# A nanobody on the helical face of ribosomal protein bS20

The surface this binder covers is a largely helical face of small ribosomal subunit protein bS20, from the Bacteroidota/Chlorobiota group. Arginine and lysine side chains lie there among hydrophobic ones. The starting nanobody meets it mainly through CDR3, with a small contribution from CDR2. All structures and binding outcomes described here come from computation, not experiment.

Target sequence: MPQHVSAEKRVRQTARRRARNRFNKVMMRNALKAVNTAATKDELAENIRQATRILDRLATKGLIHKNFAANRKSKMAHKLAAMAA

Starting nanobody sequence: QVQLVESGGGLVQAGGSLRLSCAASGRTLSRYSVGWFRQAPGKEREFVAAITRSGSSTYYADSVKGRFTISRDNAKNTVYLQMNSLKPEDTAVYYCAATDLKNVVAIDDQFYKYWGQGTQVTVSS

In silico complex, binder last:
């Protein structure tokens, strides 16, 4: 039976990519959760900066759609404005 | 604003060990999570290991688990990478990097803002 290195390589590459994507999505979800649970205006602003950096990078990589990132950033900006007002 | 300098690289035979150091100046490294990355000639830079700013969590690439240990000594403003059981495929320039993200270990280099110049590790067979 011939060696099927390319099939085994594809399985490993797919598994690594899926694990990396899952890691990045968990990081995004944790950042968004931190925005929702912020207790002070200063904490909220910092958590929004962090979530925004993560959203922008993940949209650039194509892991999330840019419209999803834009919608989340808009919601966070409204939350901050409502607290500062 | 934080400047990072790697040291401890060199030539070592397969099966040997090296300890890399990442020393910081300008600001205390305890404010940052730190990662190690490496780049072999003709390859993309890849994640090796990372540690949270408190040291409470570590994360390792599968290729180095069980062989490499990341640690930090905040009193010396330094992060270490202990590399045991070295293999020729570990040959690369090793970079330390710091992220301004809070409470996370990031595995993508684009999340790291501050970078050292790198130190060469060469593992001969």
């Amino acid at each position: 039976m011939p060696q099927h290195v390319s099939a085994e390589k594809r399985v490993r590459q797919t598994a690594r990519r899926r694990a990396r994507n899952r890691f990045n999505k968990v990081m995004m979800r944790n950042a968004l959760k931190a925005v929702n649970t912020a207790a002070t205006k200063d904490e909220l602003a910092e958590n929004i900066r962090q979530a925004t950096r993560i959203l922008d990078r993940l949209a650039t990589k194509g892991l999330i759609h840019k419209n999803f990132a834009a919608n989340r950033k808009s919601k966070m900006a409204h939350k901050l404005a409502a607290m500062a007002a | 604003q934080v400047q990072l300098v790697e040291s401890g690289g060199g030539l070592v035979q397969a099966g040997g060990s090296l300890r890399l150091s990442c020393a910081a100046s300008g600001r205390t490294l305890s404010r940052y999570s730190v990662g190690w990355f490496r780049q072999a000639p003709g390859k993309e830079r890849e994640f090796v290991a990372a540690i949270t700013r408190s040291g409470s969590s570590t994360y390792y690439a599968d290729s180095v688990k069980g062989r490499f240990t990341i640690s930090r000594d905040n009193a010396k403003n330094t992060v270490y990478l202990q590399m045991n059981s070295l293999k020729p495929e570990d040959t690369a320039v090793y970079y330390c990097a710091a992220t301004d993200l809070k409470n996370v270990v990031a595995i993508d280099d684009q999340f790291y803002k501050y970078w050292g110049q790198g130190t060469q590790v060469t593992v001969s067979s």

Residues are numbered sequentially along each chain, not by an antibody scheme. Each step edits the best design so far and is compared with it.

## CDR3 and CDR2 around the target's Phe23 and Arg20

Step 1 concerns p.Val105Ile, which is not predicted to change binding. In CDR3, valine only grazes the target's Phe23 and Met27, while the larger isoleucine rests against Phe23. The closer contact brings no evident benefit, and valine stays.

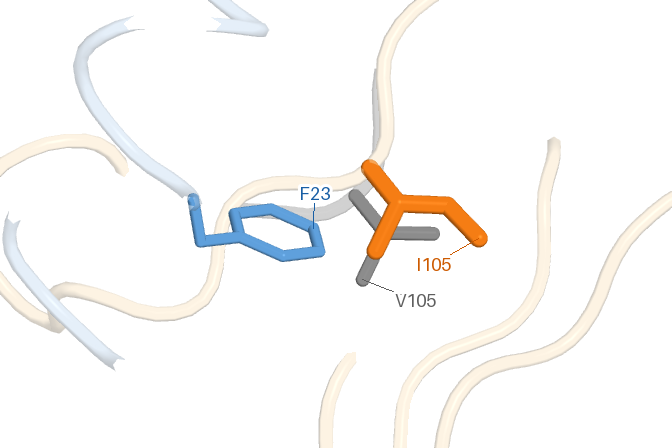
The p.Val105Ile edit beside target Phe23, with the old side chain gray, the new one orange and target residues blue. The close-ups each come from a single predicted structure, whose polar contacts are dashed; the text follows the consensus of the predictions, so the two can differ.

Step 2 evaluates p.Asp108Glu, and the result is a tighter predicted binder. Aspartate lies against the target's Arg20, forms salt bridges with Arg20 and Lys61, and hydrogen-bonds to Asn24. Glutamate keeps all this and also nestles against Asn24, so its extra methylene probably improves the fit while preserving the charge. The edit is carried forward.

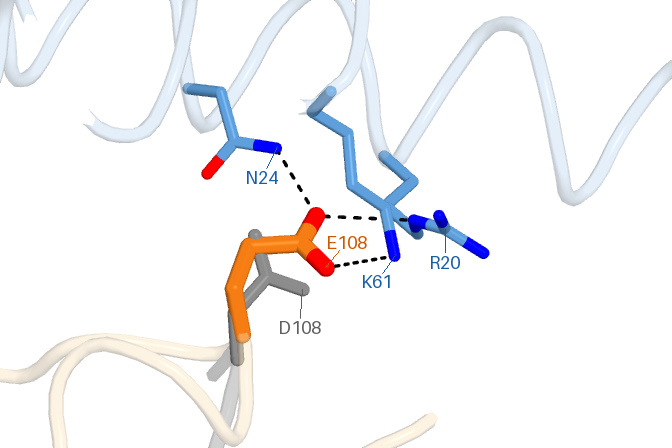
The p.Asp108Glu edit with target Arg20, Asn24 and Lys61.

With p.Asp100Ser + p.Gln110Lys in step 3, predicted binding suffers greatly. Originally, the binder's Asp100 pairs with target Arg53, and its Gln110 lies against target Arg57 and Lys61. The variant cannot be placed reliably. Removing an acid and adding a base plausibly both work against this positive surface, but their effects cannot be separated.

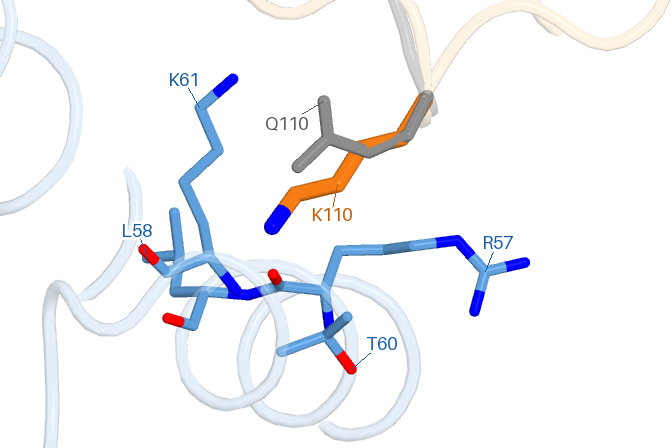
The p.Gln110Lys edit, laid onto the earlier pose, with target Arg57, Leu58, Thr60 and Lys61.

Edited by p.Val105Leu + p.Ile107Trp in step 4, the binder is expected to bind far less strongly. Its Ile107 normally fits against the target's Arg20, Phe23 and Asn24, with Val105 at the margin. No dependable binding mode emerges for the variant. The bulky tryptophan may crowd this patch, although leucine could also contribute.

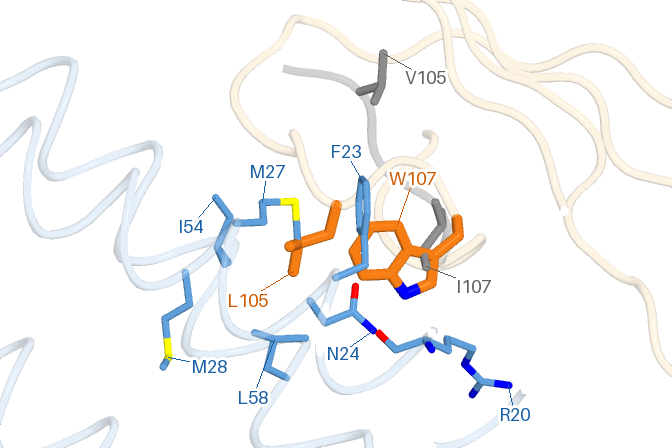
The p.Val105Leu + p.Ile107Trp edits, laid onto the earlier pose, near target Arg20, Phe23, Asn24 and Met27.

In step 5, p.Tyr59Asp seems to hurt modelled binding severely. This CDR2 tyrosine leans on the target's Phe23, and with aspartate the complex becomes uncertain. A short, charged side chain may be a poor neighbour for an aromatic ring, even on a basic target.

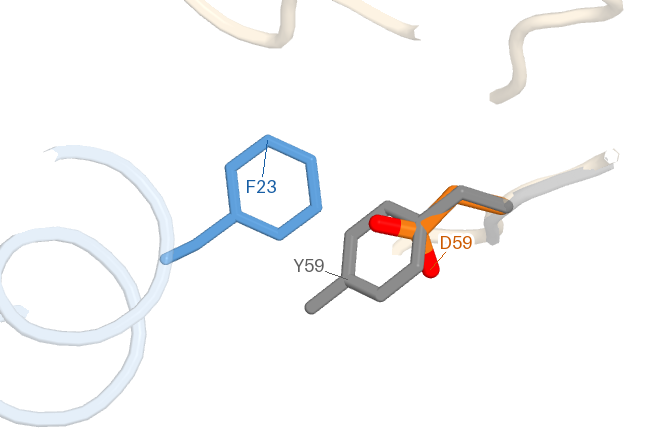
The p.Tyr59Asp edit, laid onto the earlier pose, beside target Phe23.

Given p.Val105Pro in step 6, predicted binding drops steeply. Valine's light touch on the target's Phe23 and Met27 does little to explain this, and the variant has no trustworthy placement. Proline restricts the backbone and removes an amide hydrogen, so it may distort CDR3.

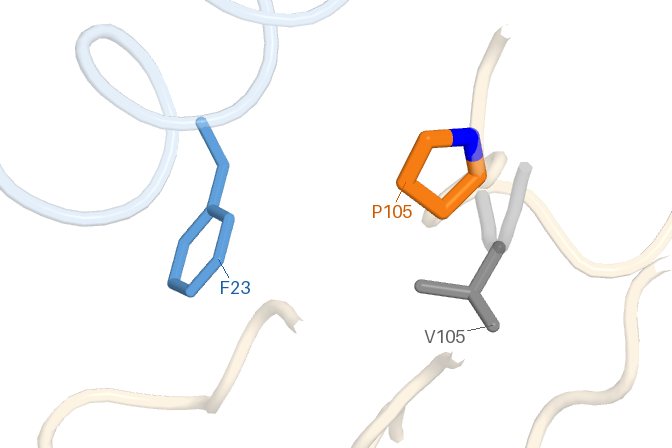
The p.Val105Pro edit beside target Phe23.

Step 7 turns to p.Ile107Tyr, which is predicted to hurt binding. Tyrosine retains isoleucine's contacts with the target's Arg20 and Phe23 but loses Asn24, while the binder's Val104 now reaches target Ala31. A compact aliphatic group seems to fit better than a ring, and isoleucine stays.

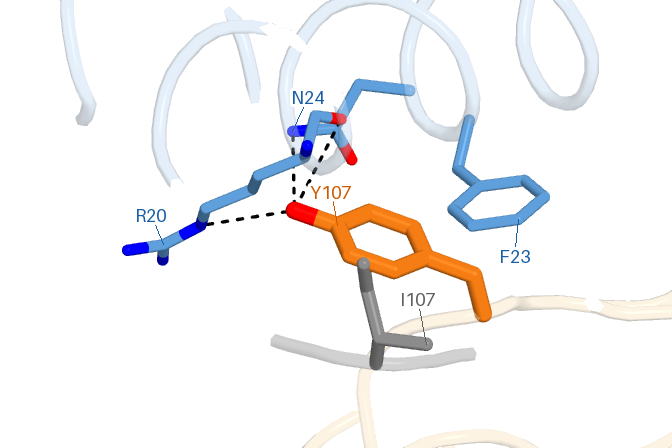
The p.Ile107Tyr edit with target Arg20, Phe23 and Asn24.

## CDR3 along the target's Gln50 to Leu63

Step 8 evaluates p.Gln110Phe, giving a tighter binder in the prediction. Glutamine contacts the target's Arg57 and Lys61. Phenylalanine keeps both, extends to Leu58 and Leu63, and adds a backbone hydrogen bond with Arg57. Burying a ring among leucines and the hydrocarbon stems of basic residues apparently outweighs the loss of the salt bridge between binder Glu108 and target Lys61. The edit is kept.

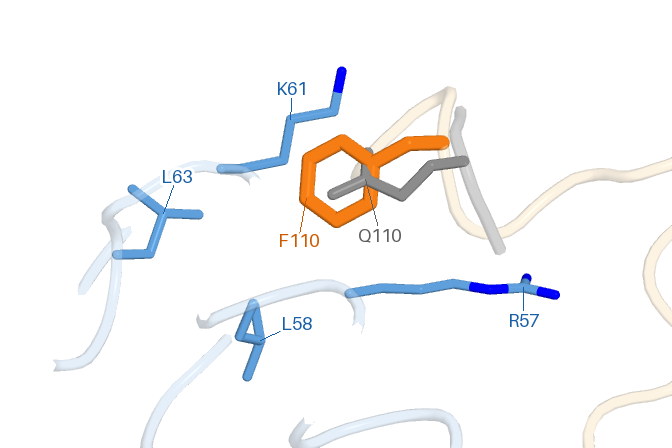
The p.Gln110Phe edit with target Arg57, Leu58, Lys61 and Leu63.

With p.Val104Tyr + p.Lys113Asp in step 9, computed binding improves. Valine only skims the target's Met27 and Gln50, whereas tyrosine lies across Met27, Ala31, Gln50 and Ile54. Lysine has no lasting partner, whereas aspartate forms salt bridges with target Arg53 and Arg57.

The binder's Asn103 also gains a backbone hydrogen bond with target Gln50, and its Ala106 meets target Met27. Fuller packing and complementary charge are both plausible causes, so neither edit takes sole credit. Both enter the best design so far.

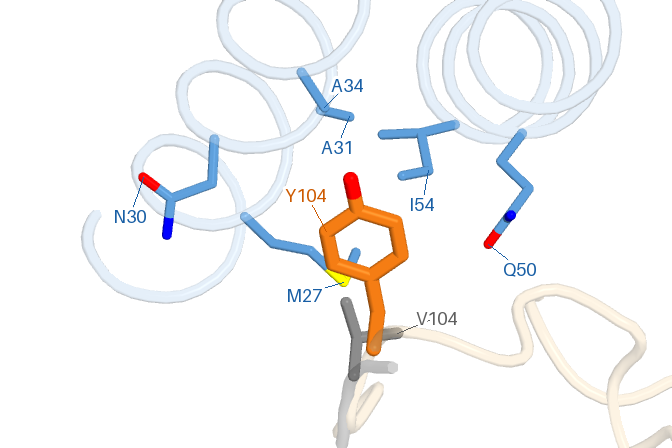
The p.Val104Tyr edit with target Met27, Ala31, Gln50 and Ile54.

## CDR2 against the target's Phe23

Edited by p.Tyr59Arg in step 10, the binder is expected to bind about as strongly. Arginine lies against the target's Phe23 as tyrosine does, suggesting that this contact does not require an aromatic ring. The edit is not adopted.

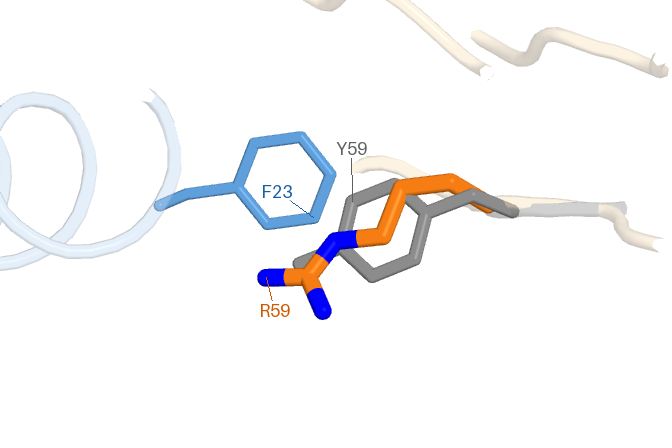
The p.Tyr59Arg edit beside target Phe23.

In step 11, p.Tyr59His seems neutral for predicted binding. The smaller ring preserves the contact with target Phe23 and finds no new partner, so tyrosine remains.

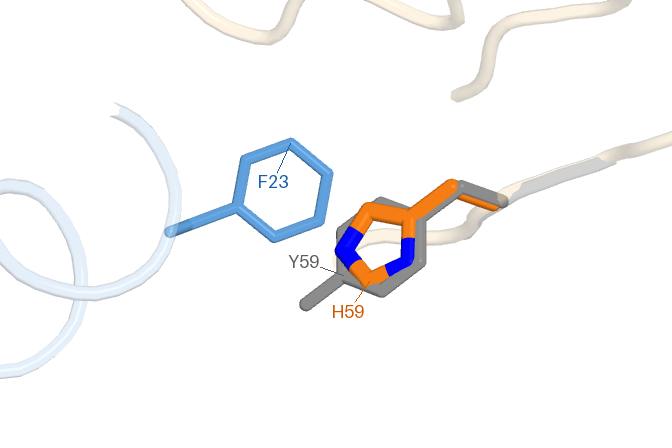
The p.Tyr59His edit beside target Phe23.

## CDR3 between the target's Met27 and Ile54

Given p.Asn103Gly + p.Tyr104Glu in step 12, modelled binding drops. Glycine loses asparagine's backbone hydrogen bond with the target's Gln50. Glutamate hydrogen-bonds to target Asn30 but gives up tyrosine's contacts with Met27, Ala31, Gln50 and Ile54. Around Gln50, the binder's Asp100 and Lys102 gain contacts while Leu101 withdraws. Lost hydrophobic cover, a more flexible loop, or both may be responsible, and the pair is discarded.

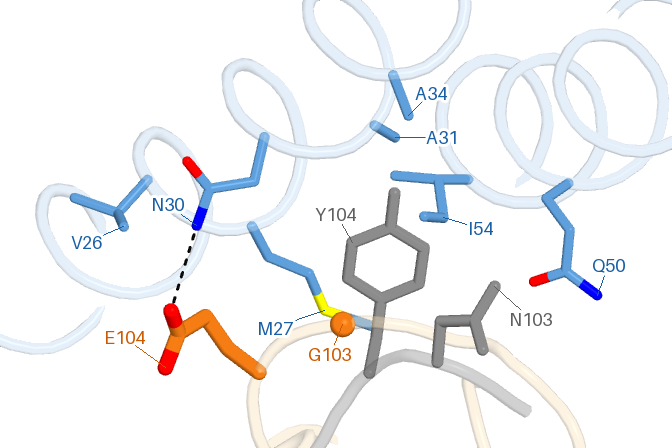
The p.Asn103Gly + p.Tyr104Glu edits near target Met27, Asn30, Ala31, Gln50 and Ile54.

Step 13 concerns p.Leu101Thr + p.Tyr104Ile, which is predicted to weaken binding. Leucine sits against the target's Gln50, Arg53 and Ile54, but threonine only brushes the first two. Isoleucine meets target Met27 and Asn30, leaving the rest of tyrosine's patch.

The binder's Thr99 and Asp100 gain hydrogen bonds, but its Lys102 loses a salt bridge with target Glu46, and its Asn103 and Ala106 lose their contacts. Both new side chains are smaller and probably underfill the site, though neither is tested alone. Neither is kept.

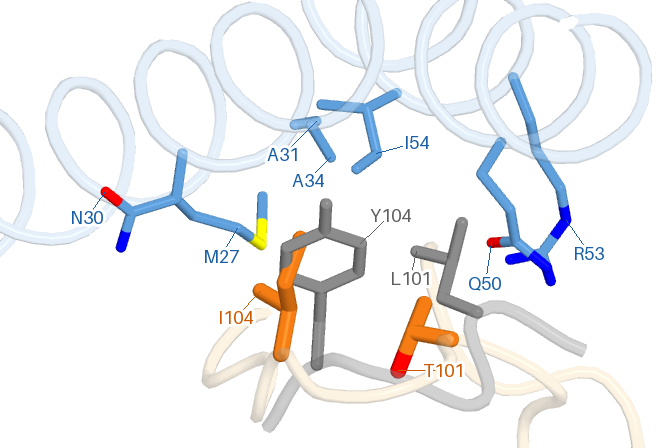
The p.Leu101Thr + p.Tyr104Ile edits near target Met27, Asn30, Gln50, Arg53 and Ile54.

## The patch around the target's Leu58, and CDR2

Step 14 evaluates p.Phe110Asp, and the result is a far looser predicted binder. Aspartate retains the backbone hydrogen bond with target Arg57 and pairs with Lys61, but the ring's packing against Arg57, Leu58, Lys61 and Leu63 disappears. Further along the loop, binder Leu101 leaves target Gln50 and Arg53, and binder Lys102 loses its bridge to target Glu46. The new charge pair appears to be a poor exchange for hydrophobic burial.

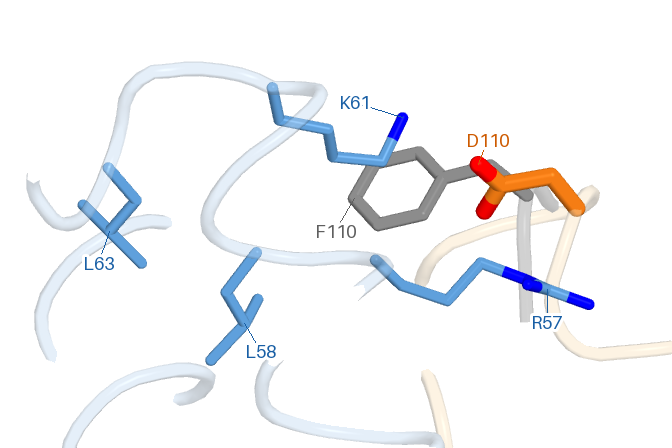
The p.Phe110Asp edit with target Arg57, Leu58, Lys61 and Leu63.

With p.Phe110Glu in step 15, computed binding suffers heavily. Glutamate bridges to the target's Lys61, as does the binder's Glu108, but phenylalanine's packing and backbone hydrogen bond are gone. Binder Leu101 again slips from target Gln50 and Arg53. Acids of either length thus seem unable to replace the ring, which stays.

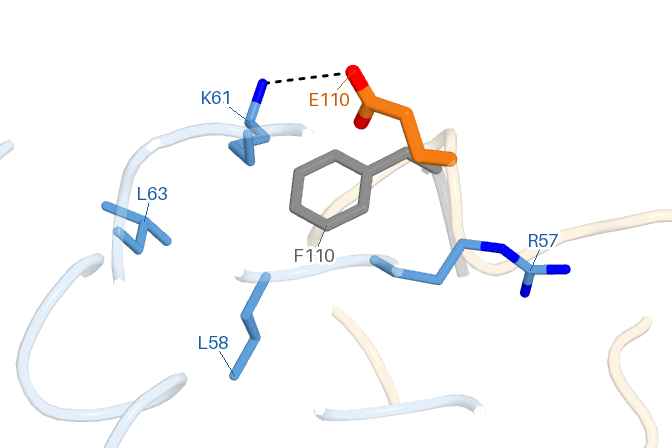
The p.Phe110Glu edit with target Arg57, Leu58, Lys61 and Leu63.

Edited by p.Tyr59Asn in step 16, the binder is expected to bind roughly as strongly, and tyrosine is retained. Asparagine keeps the contact with target Phe23. Because it resembles aspartate in size, the loss in step 5 more likely reflects negative charge than shortness, although that step uses an earlier design.

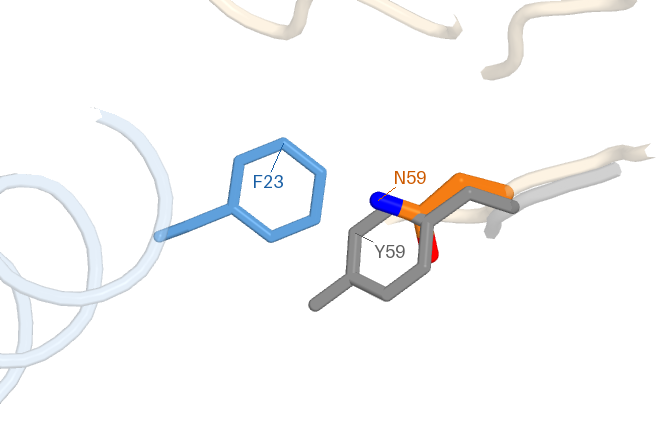
The p.Tyr59Asn edit beside target Phe23.

## The interface as a whole

The best design overall comes from step 9 and carries p.Val104Tyr + p.Asp108Glu + p.Phe110 in place of glutamine (p.Gln110Phe) + p.Lys113Asp. It is predicted to bind far better than the starting nanobody, with a confidently modelled interface.

Final sequence: QVQLVESGGGLVQAGGSLRLSCAASGRTLSRYSVGWFRQAPGKEREFVAAITRSGSSTYYADSVKGRFTISRDNAKNTVYLQMNSLKPEDTAVYYCAATDLKNYVAIEDFFYDYWGQGTQVTVSS

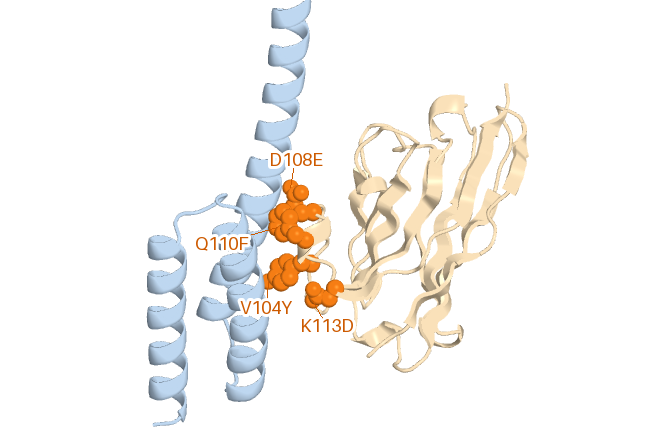
The final complex, with the target pale blue, the binder pale orange and the side chains that differ from the start as orange spheres.

The predictions favor a CDR3 that covers the target's hydrophobic patches with large side chains. The clearest case is binder Phe110 against target Leu58 and Leu63. Binder Leu101, Tyr104 and Phe111 surround target Ile54, the latter two also reaching Met27, although their individual contributions are not isolated. At binder position 107, isoleucine is preferred to tyrosine.

Acids are favored where they reach the target's arginines without displacing that packing: binder Glu108 at Arg20 and, on evidence from paired edits, Asp100 at Arg49 and Arg53, and Asp113 at Arg53 and Arg57. Binder position 59 accepts tyrosine, arginine, histidine or asparagine, and position 105 accepts valine or isoleucine.

The predictions argue against acids at binder position 110, aspartate at 59 and proline at 105. Less directly, they discourage tryptophan at 107, smaller side chains at 101 and 104, and added positive charge beside the target's Arg57 and Lys61.